# Substitutions in a minibinder against a four helix bundle protein

The target is a four helix bundle protein from Bacteria candidate phyla.

Target sequence: MTTKNKDLYGFRFRDWDIYKDAVKFRNYINGLCKKFPDEEKFSLTSQTKRACNSILLNIAEGANKNSDKDMRLYINRAQTSLDEVVACLDCAIEDEYINKTEHEESLSRASELAKQLRGFSKHLASATG

Starting binder: VVTGFDPNDPDVQAYLRMMAELHAQLKALVELDPDNEDFRREANKDPDAEMEDFLRWLRRRRQ

Modelled complex:
């Protein structure tokens, strides 16, 4: 483990697998949003993109916390934002903006990221002492 | 330049809140990960052009 979390330009969270995978997930979802019709530009598309950005920002905010307990709070918020993306994807398939294959792939990617976030949160809970 | 809208219109208010949040998120992402060109490109969209698109979209929806 490295030293203190005070190195603001170290950006240690950028090396974390959960951050790297969240960036990849965001890129995938943004690509999928290009299939959404223009009428959703200021509704479903914007909501989906906002929720994806929230995942990344909550991970980064958690990395700046002095305690594992506070860090877990932000990792849990990232999980909530991921749930929001899943809800947006369910709307997208219901409205037929994406097909079944695209929906299944997006859910598979979301599930893998959710497992990583949950595993990290569990690690933080067991490390607090 | 976009003018002539009702600042108290609930749909305009919701748009302003949503876009302010999205813009703030993109600025934060650019600062946190400056090597990511997608964040920078997304953050540099012209806000006046975005507002004009929204007002045009809103008028179509209300017809």
């Amino acid at each position: 483990m490295t030293t203190k979390n005070k190195d603001l330009y170290g950006f240690r969270f950028r090396d974390w697998d959960i951050y790297k995978d969240a960036v990849k997930f965001r890129n995938y979802i943004n690509g999928l949003c290009k299939k959404f019709p223009d009428e959703e530009k200021f509704s479903l598309t914007s909501q989906t993109k906002r929720a994806c950005n929230s995942i990344l920002l909550n991970i980064a905010e958690g990395a700046n916390k002095n305690s594992d307990k506070d860090m877990r709070l932000y990792i849990n918020r990232a999980q909530t934002s991921l749930d929001e993306v899943v809800a947006c994807l369910d709307c997208a398939i219901e409205d037929e903006y994406i097909n079944k294959t695209e929906h299944e792939e997006s859910l598979s990617r979301a599930s893998e990221l959710a497992k990583q976030l949950r595993g990290f949160s569990k690690h933080l809970a067991s490390a607090t002492g | 330049v976009v003018t002539g809208f009702d600042p108290n219109d609930p749909d305009v208010q919701a748009y302003l809140r949503m876009m302010a949040e999205l813009h703030a998120q993109l600025k934060a992402l650019v600062e946190l990960d400056p090597d990511n060109e997608d964040f920078r490109r997304e953050a540099n969209k012209d806000p006046d052009a975005e507002m004009e698109d929204f007002l045009r979209w809103l008028r179509r929806r209300r017809q």

All structures and binding changes here are computed predictions, not laboratory measurements.

## Mutant 1

Q: What does Q25->Y + L32->Q, in helix 1, do to the starting binder?

A: It is expected to hurt binding greatly. Binder Q25 hydrogen-bonds to target N53, S54 and the R50 backbone, while binder L32 rests against target F11, F13 and A60. The mutant cannot be placed reliably. Disrupting the polar network, putting an amide on a hydrophobic patch, or both could be responsible.

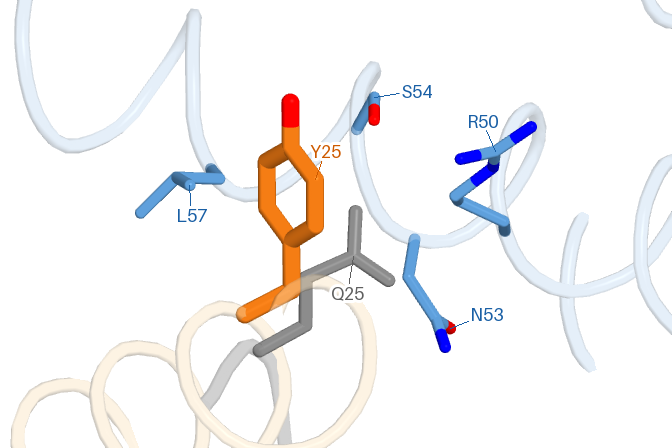
Q25->Y near target R50, N53, S54 and L57, with the old side chain gray, the new one orange and target residues blue. The close-ups each come from a single predicted structure, whose polar contacts are dashed; some don't hold up in repeat predictions, and the text doesn't count them.

## Mutant 2

Q: How does L26->Y, also in helix 1, compare with the start?

A: It is predicted to stabilize the complex and becomes the current lead. Leucine only grazes target R26 and N53, whereas tyrosine lies against N53 and hydrogen-bonds to it, probably thanks to its longer reach. Elsewhere, binder L22 meets target S46, and binder D38 replaces E42 as the salt-bridge partner of target R26.

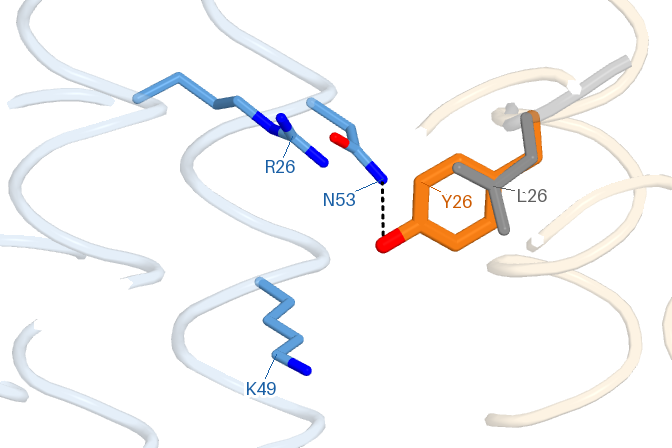
L26->Y near target R26, K49 and N53.

## Mutant 3

Q: What follows from M18->H + Q25->D in helix 1?

A: The pair is computed to be strongly unfavorable. In the current lead, M18 touches target S46, Q47 and R50, and binder Q25 retains its hydrogen bonds. No dependable binding mode emerges for the mutant. Aspartate is shorter than glutamine and cannot donate hydrogen bonds, which may matter, but the histidine could also contribute.

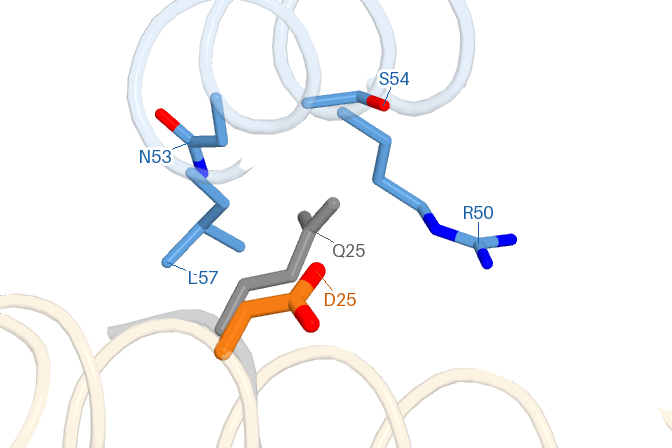
Q25->D near target R50, N53, S54 and L57.

## Mutant 4

Q: What about P34->Y, in the loop after helix 1?

A: It is predicted to diminish binding sharply. Binder P34 has no consistent target contact and the mutant's placement is uncertain, so contacts do not explain this. Proline's rigidity may help shape the loop.

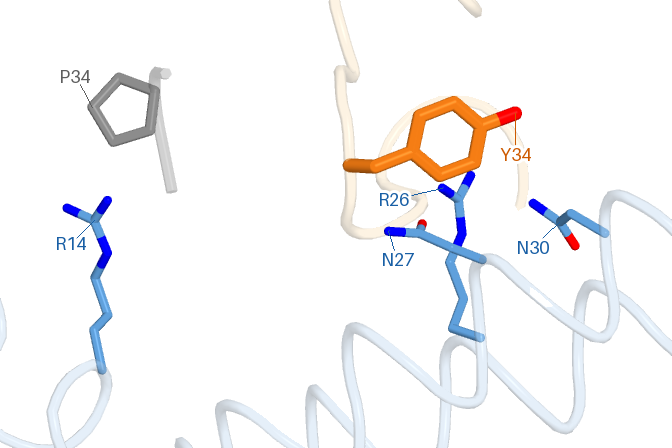
P34->Y, overlaid on the current lead's pose, near target R14, R26, N27 and N30.

## Mutant 5

Q: How does Y26->N in helix 1 fare?

A: It is predicted to destabilize the complex greatly. Asparagine still hydrogen-bonds to target N53 but lacks the ring's packing, suggesting that the bond alone is insufficient. Binder D38 also loses its salt bridge to target R26, while target K49 gains both a bridge to binder E42 and a like-charged neighbor in binder K45.

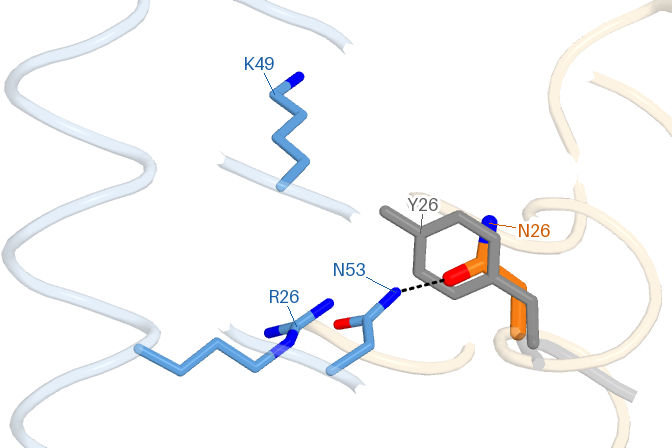
Y26->N near target R26, K49 and N53.

## Mutant 6

Q: What is the effect of E21->W + Y26->N in helix 1?

A: The combination is expected to hurt badly. It removes the charge that pairs binder E21 with target R50, along with the ring against target N53, and leaves the docking unresolved. Since Y26->N is already damaging alone, the tryptophan's effect is unknown.

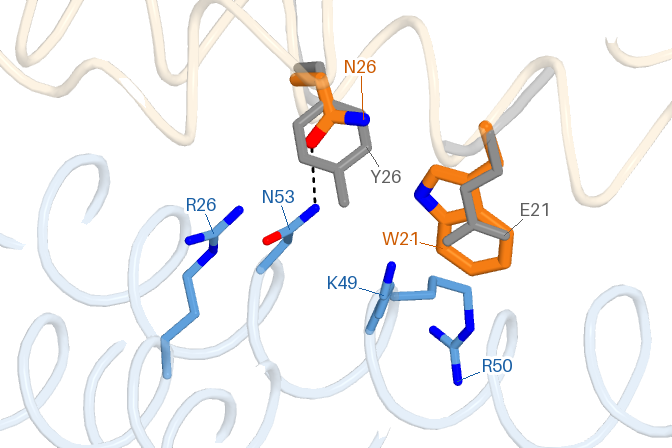
E21->W + Y26->N near target R26, K49, R50 and N53.

## Mutant 7

Q: What comes of M19->Q + D33->E, in helix 1 and the following loop?

A: This mutant is predicted to boost binding, and both substitutions join the current lead. Binder position 19 gives up its contact with target F42. Binder E33 keeps aspartate's salt bridge to target R14 and adds a hydrogen bond to target Y19. Glutamate's extra length may help, though neither substitution is tested alone.

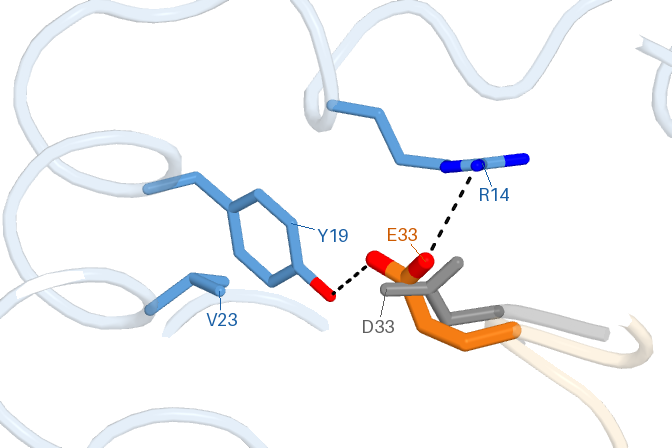
D33->E near target R14, Y19 and V23.

## Mutant 8

Q: How does L22->K + W57->V, in helices 1 and 3, compare?

A: It is computed to be highly unfavorable. Binder L22 leans on target R50, while binder W57 covers target E39 and F42 and hydrogen-bonds to the backbone of target D38. The mutant has no trustworthy modelled position. Lysine might repel the arginine, or valine might be too small.

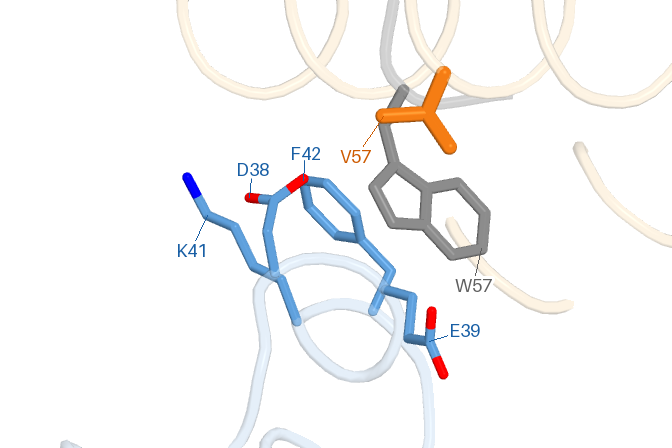
W57->V, overlaid on the current lead's pose, near target D38, E39, K41 and F42.

## Mutant 9

Q: What does Y26->T do in helix 1?

A: It is predicted to diminish binding greatly. Threonine loses both the packing and the hydrogen bond with target N53, and binder E33 loses its salt bridge to target R14. Like asparagine, threonine seems too small to fill the ring's place.

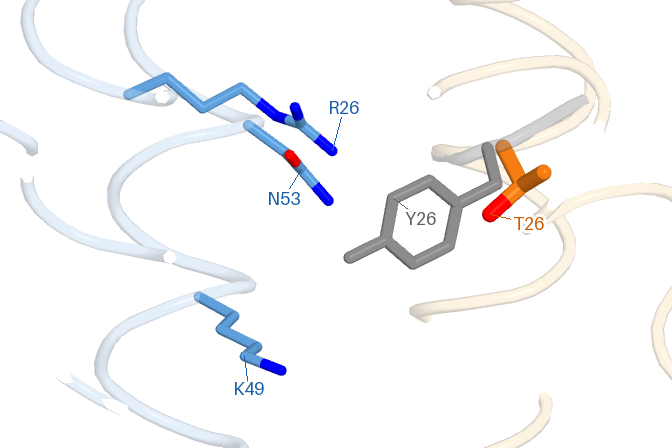
Y26->T near target R26, K49 and N53.

## Mutant 10

Q: What happens with R60->G in helix 3?

A: It is computed to be roughly neutral, and the current lead keeps R60. Glycine drops the salt bridge to target D38, while binder L32 gains a backbone hydrogen bond with target R14. The bridge may contribute little, or the new bond may compensate.

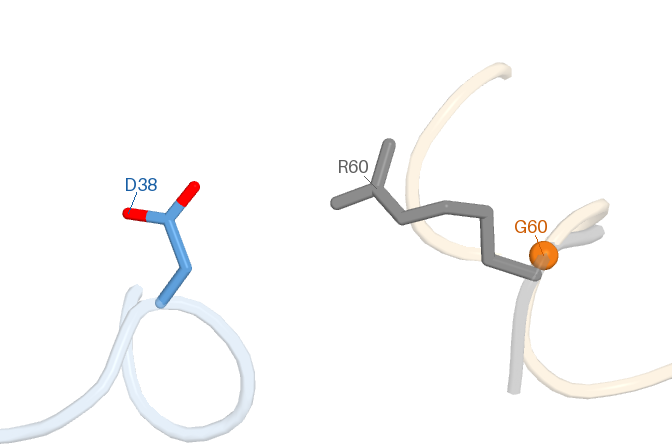
R60->G near target D38.

## Mutant 11

Q: Where does M18->R + D53->L, in helices 1 and 3, leave the binder?

A: It is expected to hurt binding. Methionine's contact with target S46 gives way to an arginine that merely brushes target F42. Leucine keeps aspartate's contact with F42 but cannot form its salt bridge to target K41. Binder A28 also parts from target L57. Either substitution could account for the decline.

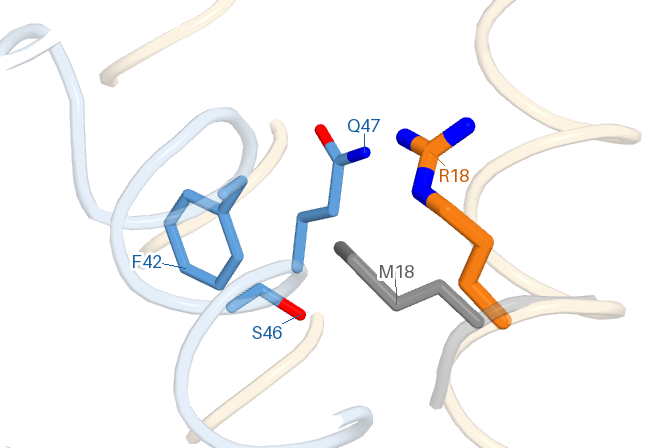
M18->R near target F42, S46 and Q47.

## Mutant 12

Q: What is the result of W57->I in helix 3?

A: It is expected to help and is carried into the current lead. Isoleucine forgoes the hydrogen bond to the backbone of target D38 but nestles against target D38, E39 and F42. Binder Q19 now touches target F42, binder E50 pairs with target K41, and target R14 trades its salt bridge with binder E33 for a backbone hydrogen bond with binder L32. A medium-sized hydrophobic residue may let the surfaces fit better.

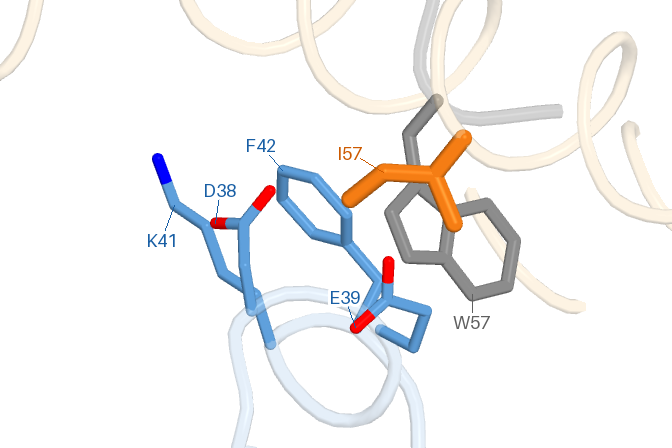
W57->I near target D38, E39, K41 and F42.

## Mutant 13

Q: How does the complex respond to D53->S in helix 3?

A: The substitution is predicted to destabilize it severely. Serine touches target F42 and S43 but loses the salt bridge to target K41, and the bridge from binder R56 to target D38 also disappears. A negative charge facing that lysine appears important.

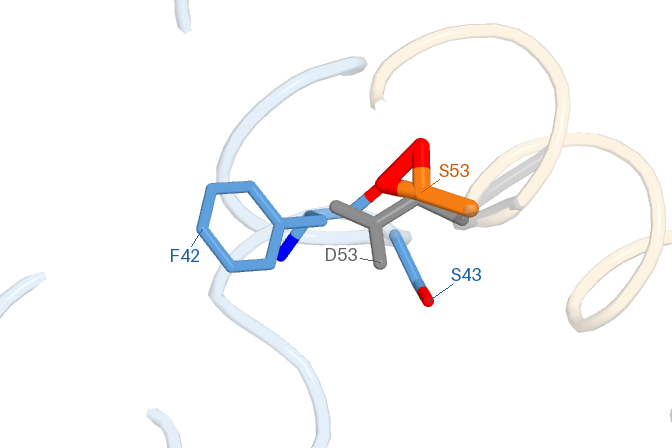
D53->S near target F42 and S43, with the old binder overlaid on the new pose.

## Mutant 14

Q: What does L29->W in helix 1 bring?

A: It is computed to be very unfavorable. Binder L29 fits against target N53, L56 and L57. The mutant's arrangement is uncertain, but tryptophan is plausibly too bulky for this largely hydrophobic spot.

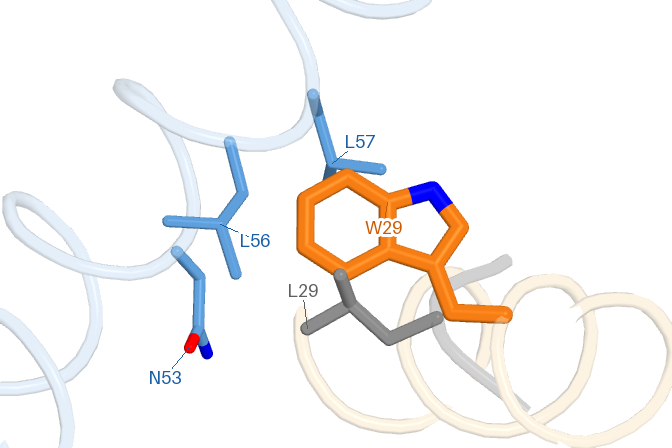
L29->W, overlaid on the current lead's pose, near target N53, L56 and L57.

## Mutant 15

Q: How does L32->S, at the end of helix 1, perform?

A: It is predicted to diminish binding steeply. Leucine contacts the rings of target F11 and F13 and makes a backbone hydrogen bond with target R14. Serine yields no convincing complex, probably because a small polar group cannot cover those rings. This is consistent with mutant 1, which also makes the position polar.

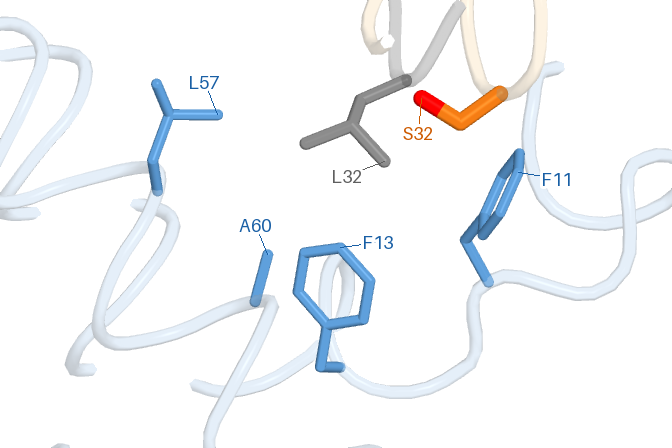
L32->S, overlaid on the current lead's pose, near target F11, F13, L57 and A60.

## Mutant 16

Q: What about F39->L + D53->F, in helices 2 and 3?

A: The pair is expected to hurt greatly. It removes the ring lying against target R26 and the acid paired with target K41, and the binder can no longer be positioned with confidence. The lost charge may be enough, as D53->S suggests, so the role of F39->L remains open.

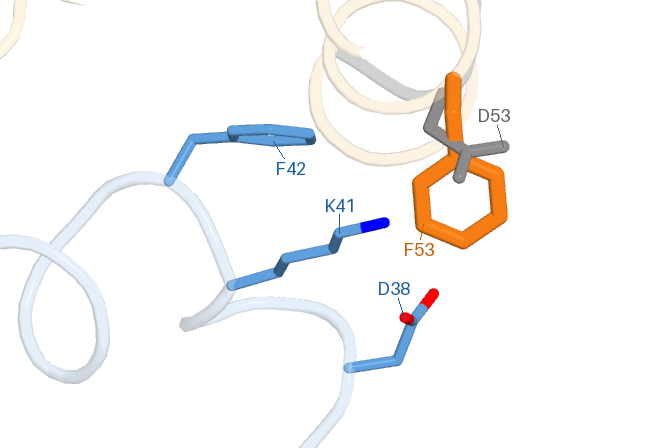
D53->F, overlaid on the current lead's pose, near target D38, K41 and F42.

## What the predictions favor

The best design is mutant 12, carrying M19->Q + L26->Y + D33->E + W57->I. Its interface is modelled confidently, and it is predicted to bind far better than the start.

Final binder: VVTGFDPNDPDVQAYLRMQAELHAQYKALVELEPDNEDFRREANKDPDAEMEDFLRILRRRRQ

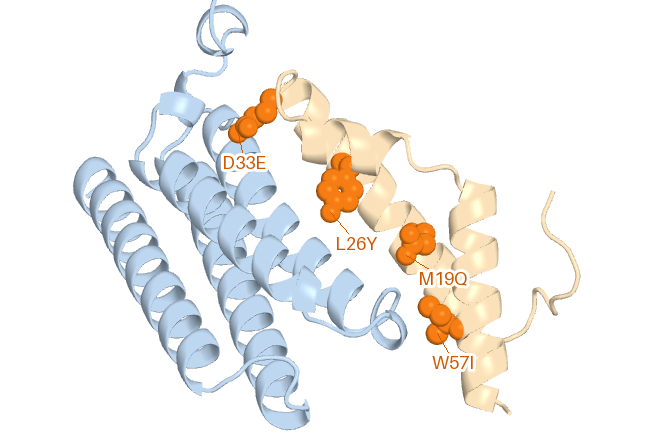
The final complex, with the target pale blue, the binder pale orange and side chains that differ from the start as orange spheres.

On binder helix 1, the predictions favor tyrosine at 26, both packing against and hydrogen-bonding to target N53. They also favor leucine at 29, against target L56 and L57, and at 32, against target F11 and F13. On helix 3, they favor aspartate at 53, opposite target K41, and isoleucine over tryptophan at 57, beside target F42.

Binder M18, E21, L22 and Q25 around target R50, binder E33 at target Y19, and binder F39 at target R26 also look worth keeping, although that evidence comes only from paired substitutions. Binder R60 appears replaceable.

The predictions argue against small polar residues at binder positions 26 and 32, tryptophan's bulk at 29, removing the charge at 53, and exchanging the loop proline at 34 for tyrosine.